The most distinctive residue in this site is a tryptophan, the only one there, set among valine, leucine and isoleucine side chains. It belongs to the target, a DUF3168 domain-containing protein from a Micromonosporaceae bacterium. The binder is a minibinder made of two helices joined by a loop.

Target sequence: MARATIIERMISKGQLVPYLFAQDAVADAQTAVAMNIMETTATTSTLPVTEYVIPWDFEVVGISIVSSEARTAGTLTVDATIDGTVTGLQAILDATNTIRDTGIQVRGSDVALAGARIGVKLTTASWTPVTGDIAVVVYAIVSLENI

Starting binder: HSAKEEFKQLARYNQQLSVEFFRLLAKMKRDGGNYSDEEVERLMQLDNMMEETARQMMELGQEPQ

Predicted complex (target, then binder):
């Protein structure tokens, strides 16, 4: 009985799942460019895979970026998206956060139904260096109710 | 070894754990709640490991000092 109650509470809580995106040698002059979900170069795919299709209801709650090199100029912005539409949840590399940044969303803001897609759009403005690699994670709470 | 590489490794590890977690939970629900103590213990272990991994990832995404 106590174990069944623990499982029921775990199901009602949902599960926090990180969804990874990456780009190597991040170029300047990118405007809302969809990031790949795999560590491949854009030159190896004519149809890049840029979104995770989530089979259960979910809520996007956070985003983190970590770079291999510190910013020397400009800004690098990553926006979490649901079905290609930006959510307002973002992380920014700038003069203050030169290597890493994290954004957190107000609960209830970015809820989606099963089958929706999670993505990231990248914008670089006067960005240097163009030799750095970035990893971006979108954190979603995935519903366990319909498993 | 950069923080970026550690961050990616933690994300991939969490994804591996989540596959097992969702598979196990789906099996337990399909079996109509006739789950063993071993299944419950494993599900709880996976939940704790995923929570800890996500915490470590969030810390890596914040400036340490």

The tryptophan is target Trp56. In the starting design, binder Phe22 lay against it and against the neighboring Val17, Val142, Leu144 and Ile147. Elsewhere the site was more polar. Target Glu39 faced binder Lys8 and Arg12, while target Arg3, Arg9 and Lys13 lay toward the binder's second helix.

Everything here was computed, not measured: structures were predicted, and each edit's effect was inferred from how the structure prediction model rated the interface. Whether any design truly binds is unknown. Each design was compared with the parent, meaning the best design so far.

## Design 1: Leu25 to Tyr

Binder residue 25 sits in helix 1. In the parent, Leu25 packed on target Ile11 and Leu144. The edit replaced it with a larger, aromatic side chain carrying a hydroxyl.

Basically, Leu25 to Tyr was predicted to push binding upward, and it became the new parent. Tyr25 kept both neighbors and also reached target Ile147. Binder Lys29 lost hydrogen bonds to the target backbone at Leu144 and Glu145. The likely reason for the gain is the broader nonpolar contact of the larger ring.

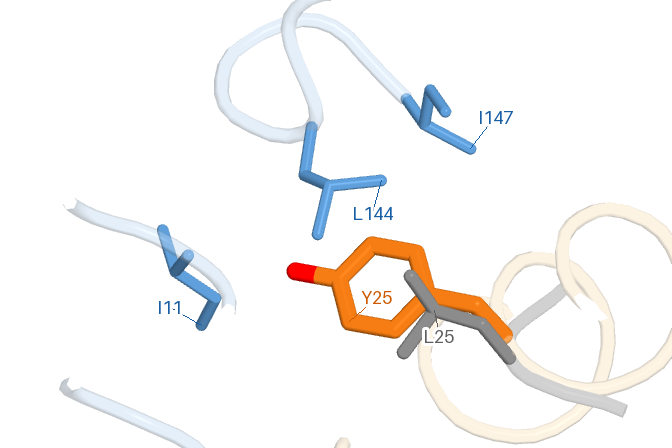
Leu25 to Tyr in close-up, with the old side chain in gray, the new one in orange and target Ile11, Leu144 and Ile147 in blue. Throughout, dashed lines are the polar contacts of just the one model drawn; a bond that most other predictions lack is treated as absent in the text.

## Design 2: Tyr25 to Asp, Ala26 to Leu

Both edits were in helix 1. Tyr25 packed on target Ile11, Leu144 and Ile147, and Ala26 only brushed Ile147.

It would seem that the pair leaves predicted affinity for the target much lower, so the parent stayed. The model settled on no reliable placement, leaving no new contacts to read. A negative charge at position 25 probably suits those nonpolar neighbors poorly, but the pair does not show which edit did the harm.

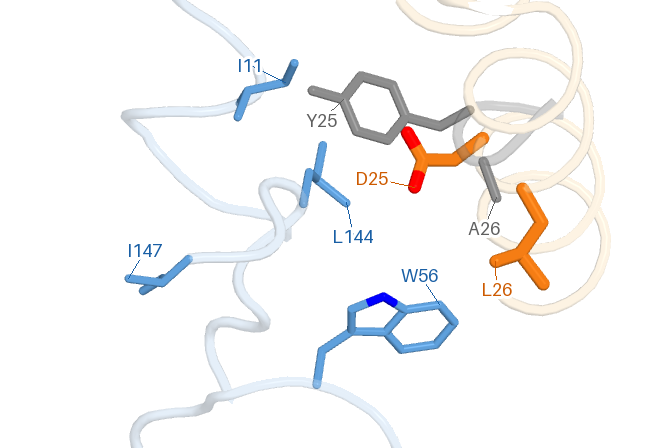
Tyr25 to Asp and Ala26 to Leu, drawn with target Ile11, Trp56, Leu144 and Ile147.

## Design 3: Asn14 to Leu, Phe22 to Trp

Asn14 packed on target Pro18. Phe22, also in helix 1, packed on target Gln15, Val17, Trp56, Val142, Leu144 and Ile147.

Effect on predicted affinity, Asn14 to Leu with Phe22 to Trp: strongly detrimental. The parent was kept. No trustworthy pose came back. Tryptophan is bulkier than phenylalanine and may not fit among so many neighbors, though the leucine could equally be to blame.

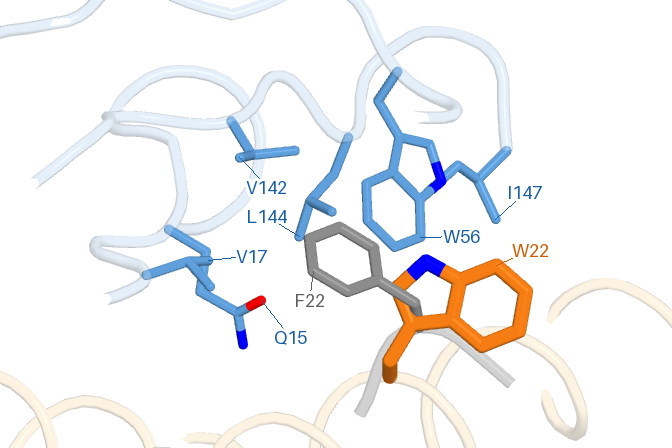
Phe22 to Trp, drawn with target Gln15, Val17, Trp56, Val142, Leu144 and Ile147.

## Design 4: Met57 to Phe, Pro64 to Tyr

Met57, in helix 2, packed on target Pro18, Val137 and Tyr139. Pro64, in the tail after that helix, had no steady contact with the target.

The predicted binding outcome for this pair, with the parent as the point of comparison, was a heavy loss, and the parent remained in place. The interface could not be modelled with confidence. Phenylalanine is nonpolar like methionine but more rigid, which may have mattered; the tail edit was not tested separately.

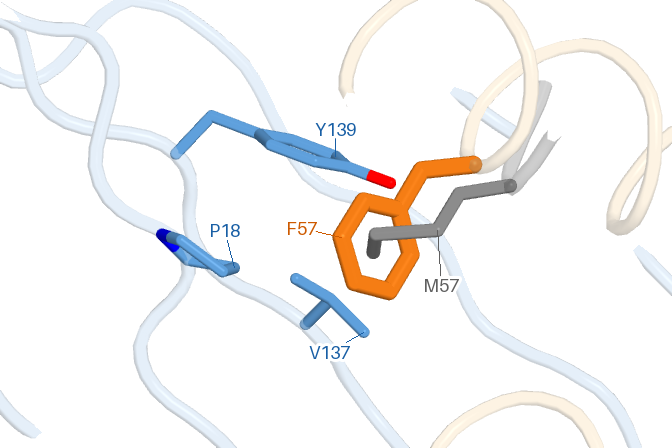
Met57 to Phe, drawn with target Pro18, Val137 and Tyr139.

## Design 5: Lys8 to Trp

Lys8, in helix 1, packed on target Leu20 and Glu39 and formed a salt bridge with Glu39. This edit exchanged its positive charge for a large aromatic ring.

Basically, Lys8 to Trp was predicted to push binding sharply downward, and the parent stood. The new side chain had no dependable position. Losing the charge opposite target Glu39 is the likeliest reason, with the added bulk a possible contributor.

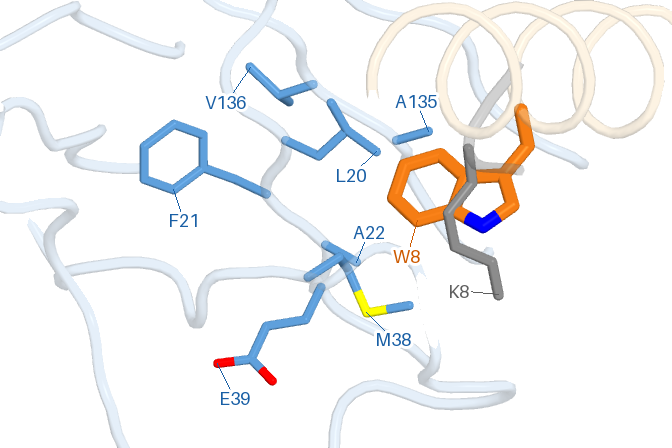
Lys8 to Trp, drawn with target Leu20, Phe21, Ala22, Met38, Glu39, Ala135 and Val136.

## Design 6: Gln15 to Arg

Binder Gln15, in helix 1, made only light contact with target Pro18 and Tyr19. The edit gave it a longer, positively charged side chain.

It would seem that Gln15 to Arg leaves predicted affinity for the target far lower, and the parent did not change. Arg15 formed a salt bridge with target Glu39, but binder Lys8 lost its own salt bridge with that residue, along with its packing on Leu20 and Glu39, and moved against Met38. The two positive side chains probably competed for the same acidic partner.

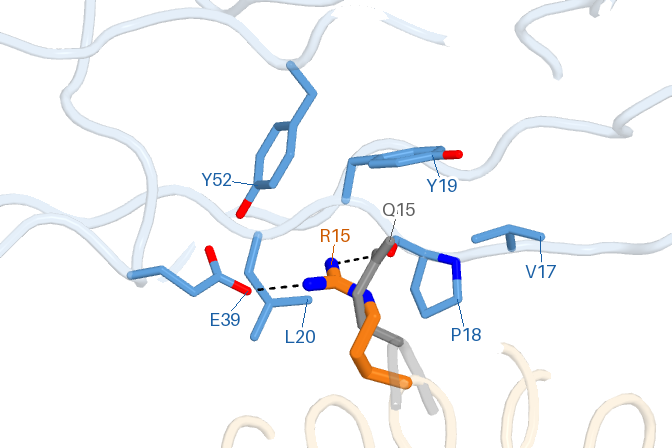
Gln15 to Arg, drawn with target Val17, Pro18, Tyr19, Leu20, Glu39 and Tyr52.

## Design 7: Met50 to Ile, Met57 to Trp

Both edits were in helix 2. Met50 packed on target Gln15, and Met57 on target Pro18, Val137 and Tyr139.

Effect on predicted affinity, Met50 to Ile with Met57 to Trp: severely detrimental. The parent carried on. No pose was firm enough to interpret. Tryptophan's size may be too much for the space at position 57, but the isoleucine cannot be cleared.

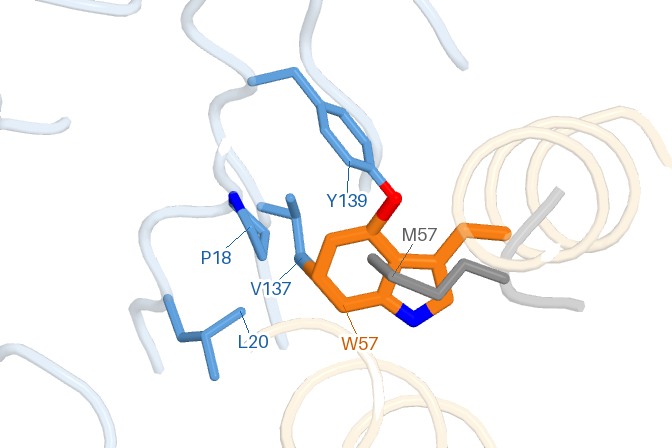
Met57 to Trp, drawn with target Pro18, Leu20, Val137 and Tyr139.

## Design 8: Phe7 to Tyr, Asp37 to Tyr

Phe7, in helix 1, packed on target Ser64, Val66, Ala135 and Val137. Asp37, in helix 2, formed a salt bridge with target Arg3.

The predicted binding outcome for this pair, with the parent as the point of comparison, was a large loss. The parent was retained. The model gave no clear interface. Removing the negative charge facing Arg3 is a plausible cause, as is adding a hydroxyl to a mostly nonpolar patch; the pair does not separate them.

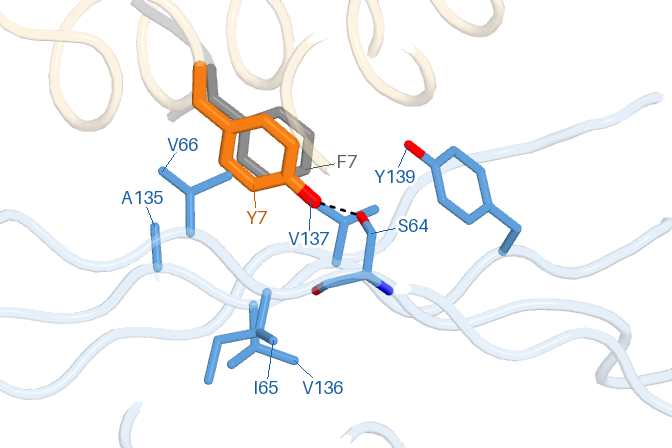
Phe7 to Tyr, drawn with target Ser64, Ile65, Val66, Ala135, Val136, Val137 and Tyr139.

## Design 9: Ala26 to Ile, Lys29 to Trp

Ala26 and Lys29, both in helix 1, each made slight contact with target Ile147. Both edits added bulk, and the second also removed a positive charge.

Basically, the pair was predicted to push binding steeply downward, so the parent held. Neither new side chain could be placed reliably. Crowding near Ile147 is a reasonable guess, but nothing more can be read from the contacts.

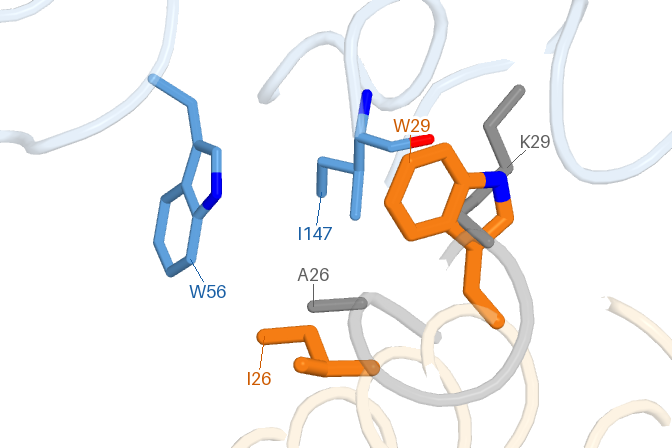
Ala26 to Ile and Lys29 to Trp, drawn with target Trp56 and Ile147.

## Design 10: Asp47 to Glu, Gln65 to Asn

Asp47, in helix 2, packed on target Met10 and hydrogen-bonded to target Gln15. Gln65, the binder's last residue, had no steady contact.

It would seem that the pair leaves predicted affinity for the target higher, and both edits were carried into a new parent. Glu47 kept the old contacts and added a salt bridge with target Lys13. Asn65 packed on target Asn97, Thr98 and Ile99, with hydrogen bonds to Asn97 and to the backbone of Thr98, Ile99 and Arg100. The new charge pairing and polar contacts probably helped, but their shares are unknown.

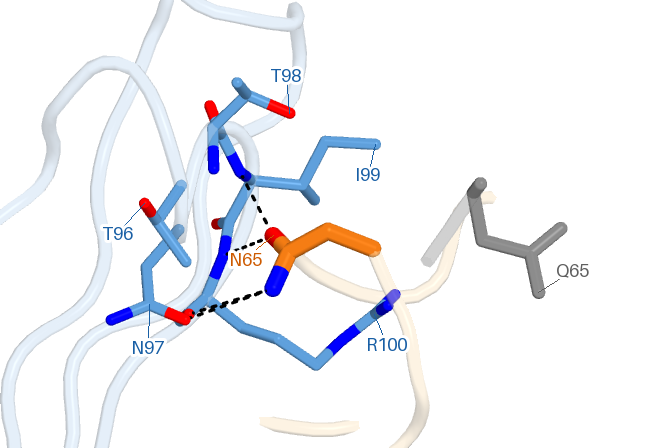
Gln65 to Asn, with the old binder laid onto the new pose and target Thr96, Asn97, Thr98, Ile99 and Arg100 drawn.

## Design 11: Met57 to Gln

Met57 again packed on target Pro18, Val137 and Tyr139. This time it was edited alone, to a polar side chain of similar length.

Effect on predicted affinity, Met57 to Gln: detrimental. The parent was unchanged. Gln57 gained a hydrogen bond to target Tyr139 and still packed on Val137 and Tyr139, but left Pro18. Farther off, binder Arg12 lost its salt bridge with target Glu39. A polar group is probably a poor trade for methionine on this largely nonpolar surface.

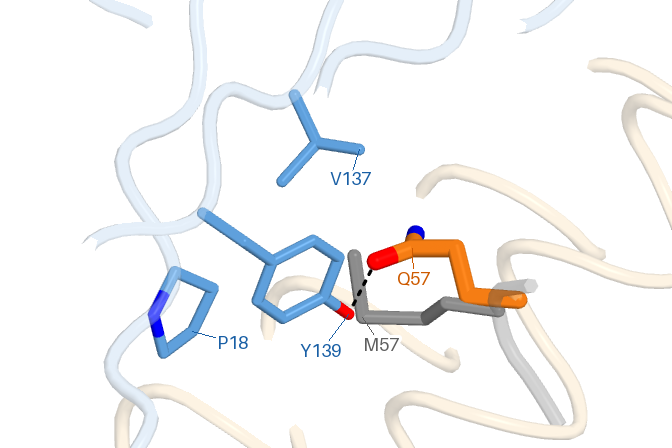
Met57 to Gln, drawn with target Pro18, Val137 and Tyr139.

## Design 12: Gly61 to Ala

Gly61, at the end of helix 2, made a hydrogen bond through its backbone to target Thr102. The edit added only a methyl group.

The predicted binding outcome for Gly61 to Ala, with the parent as the point of comparison, was a gain, and the edit joined the parent. Ala61 lay lightly against target Ser64, Val66, Arg100, Asp101 and Thr102. The Thr102 hydrogen bond was gone, while the backbone of binder Glu63 gained one to Arg100. The methyl is probably small enough to add contact without crowding.

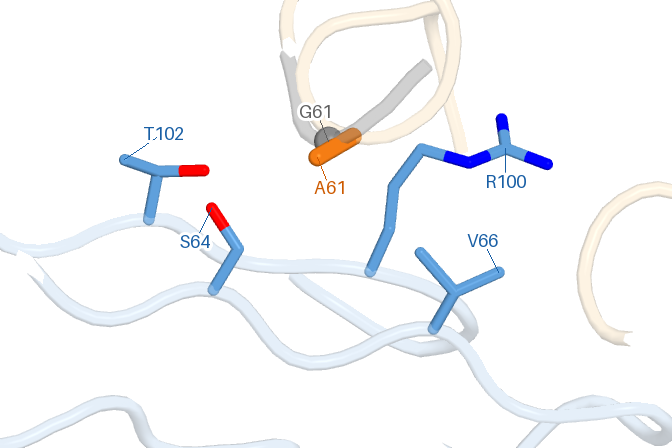
Gly61 to Ala, drawn with target Ser64, Val66, Arg100 and Thr102.

## Design 13: Ala11 to Gln

Ala11, in helix 1, packed on target Leu20. The edit put a longer, polar side chain there.

Basically, Ala11 to Gln was predicted to push binding strongly downward, and the parent survived. Gln11 packed on target Pro18 and Leu20 and hydrogen-bonded to the backbone of Pro18. Yet binder Arg12 lost its contact with Leu20 and its salt bridge with Glu39. The bulkier side chain probably disturbed its neighbors more than its own contacts repaid.

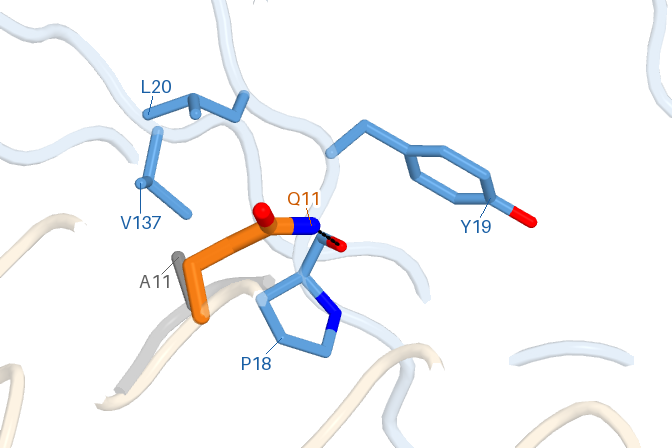
Ala11 to Gln, drawn with target Pro18, Tyr19, Leu20 and Val137.

## Design 14: Lys4 to Asn, Phe21 to Tyr

Lys4 packed on target Val66, Ser67, Ser68, Asp133, Ile134 and Ala135. Phe21, also in helix 1, packed on target Met10, Gln15 and Leu144.

It would seem that the pair leaves predicted affinity for the target much lower; the parent was not replaced. Asn4 hydrogen-bonded to the backbone of Val66 and Asp133 but packed only on Ser67 and Ser68. Tyr21 lost Met10. The shorter side chain at position 4 and the added hydroxyl at 21 may both have cost contact, in unknown proportion.

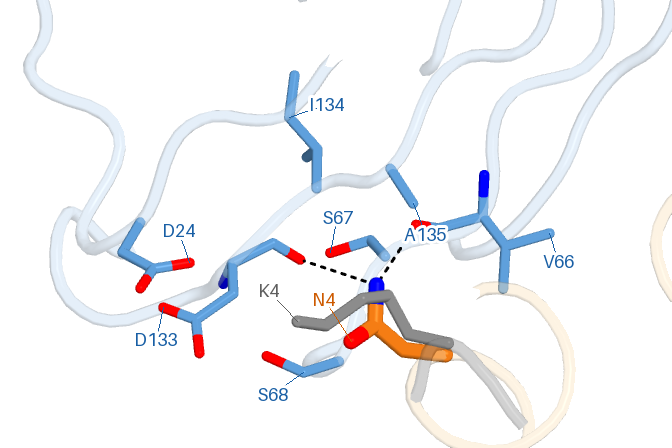
Lys4 to Asn, drawn with target Asp24, Val66, Ser67, Ser68, Asp133, Ile134 and Ala135.

## Design 15: Phe21 to Trp

Phe21, packed on target Met10, Gln15 and Leu144, was edited alone to the larger tryptophan.

Effect on predicted affinity, Phe21 to Trp: markedly detrimental. The parent was kept on. Trp21 touched the same target residues, so its own contacts do not explain the result. Nearby, binder Phe22 lost Gln15 and Ile147, and Lys8 lost Leu20. The extra size may have shifted the helix's other contacts.

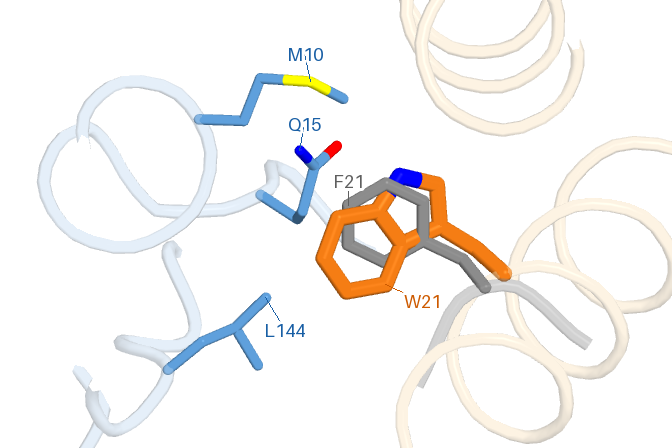
Phe21 to Trp, drawn with target Met10, Gln15 and Leu144.

## Design 16: Met58 to Phe

Met58, in helix 2, packed on target Tyr139. The edit swapped a flexible nonpolar side chain for an aromatic one.

The predicted binding outcome for Met58 to Phe, with the parent as the point of comparison, was a wash, and the parent stayed as it was. Phe58 still packed on Tyr139. Binder Tyr35 gained contact with target Arg3, while the tail lost some of its hold near Thr98 and Arg100. Either nonpolar side chain seems to serve against Tyr139.

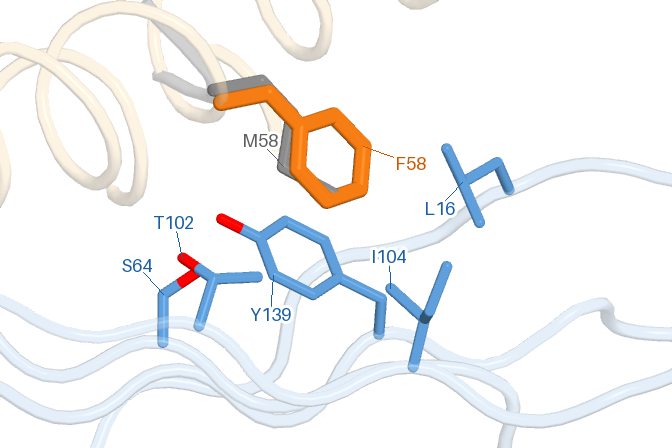
Met58 to Phe, drawn with target Leu16, Ser64, Thr102, Ile104 and Tyr139.

## Design 17: Phe21 to His

Phe21 still packed on target Met10, Gln15 and Leu144. Histidine kept an aromatic ring but made it polar.

Basically, Phe21 to His was predicted to push binding far downward, and the parent prevailed. His21 packed only on Gln15, losing Met10 and Leu144, and binder Glu47 lost its hydrogen bond to Gln15. The polar ring is probably a weaker partner for nonpolar Met10 and Leu144.

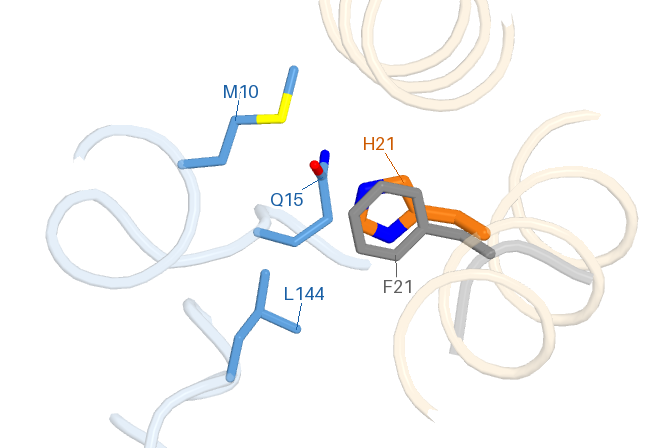
Phe21 to His, drawn with target Met10, Gln15 and Leu144.

## Design 18: Arg12 to Trp, Ala61 to Trp

Arg12, in helix 1, packed on target Leu20 and formed a salt bridge with Glu39. Ala61, in helix 2, lay lightly against target Ser64, Val66, Arg100, Asp101 and Thr102.

It would seem that the pair leaves predicted affinity for the target drastically lower, so the parent was not altered. The model offered no interface worth reading. Lost charge at position 12 and excess bulk at 61 are both plausible causes, and they were not tested apart.

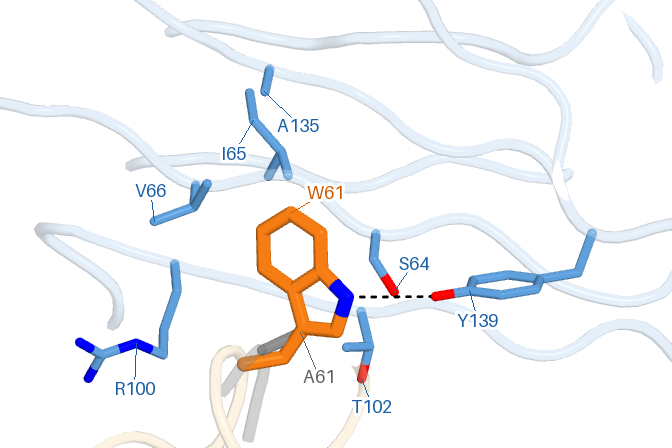
Ala61 to Trp, drawn with target Ser64, Ile65, Val66, Arg100, Thr102, Ala135 and Tyr139.

## The final design

The best design overall was the parent left by Design 12, carrying Leu25 to Tyr, Asp47 to Glu, Gln65 to Asn and Gly61 to Ala. It was predicted to be far better than the start, with a confidently modelled interface.

Final binder: HSAKEEFKQLARYNQQLSVEFFRLYAKMKRDGGNYSDEEVERLMQLENMMEETARQMMELAQEPN

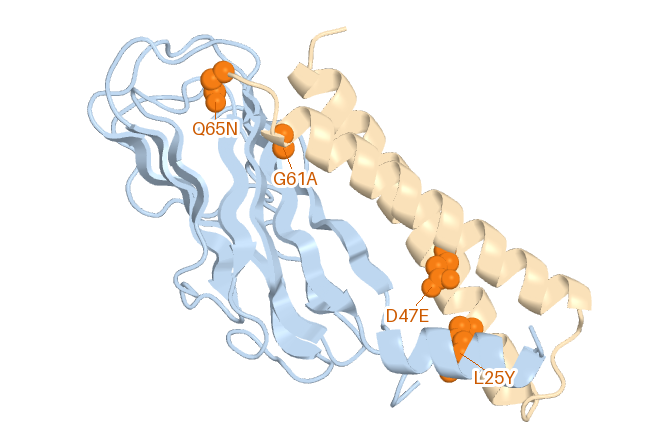
The whole final complex, with the target in pale blue, the binder in pale orange and the side chains that differ from the start as orange spheres.

## What this target wants from a binder

The predictions favor a nonpolar, aromatic-rich face on helix 1. Position 21 favors phenylalanine: tryptophan and histidine each fared far worse alone, as did tyrosine alongside another edit. Position 25 favors tyrosine over leucine against target Ile11, Leu144 and Ile147. Phe22, beside Trp56, and Phe7 are best kept, though their replacements were tried only in pairs.

Around target Glu39, they favor lysine at position 8 and, less certainly, arginine at 12. Alanine at 11 and glutamine at 15 seem to leave that arrangement undisturbed; a larger side chain at 11 or another positive charge at 15 is best avoided.

On helix 2, position 57 favors methionine. Glutamine was worse there, and phenylalanine and tryptophan failed only in company. Position 58 accepts methionine or phenylalanine. Negative charge suits position 47, near target Arg9 and Lys13, and probably 37, near Arg3. Position 61 favors alanine over glycine, and tryptophan there looks risky. Asparagine at 65 offers polar contacts along target Asn97 to Arg100, but its benefit was never separated from that of glutamate at 47.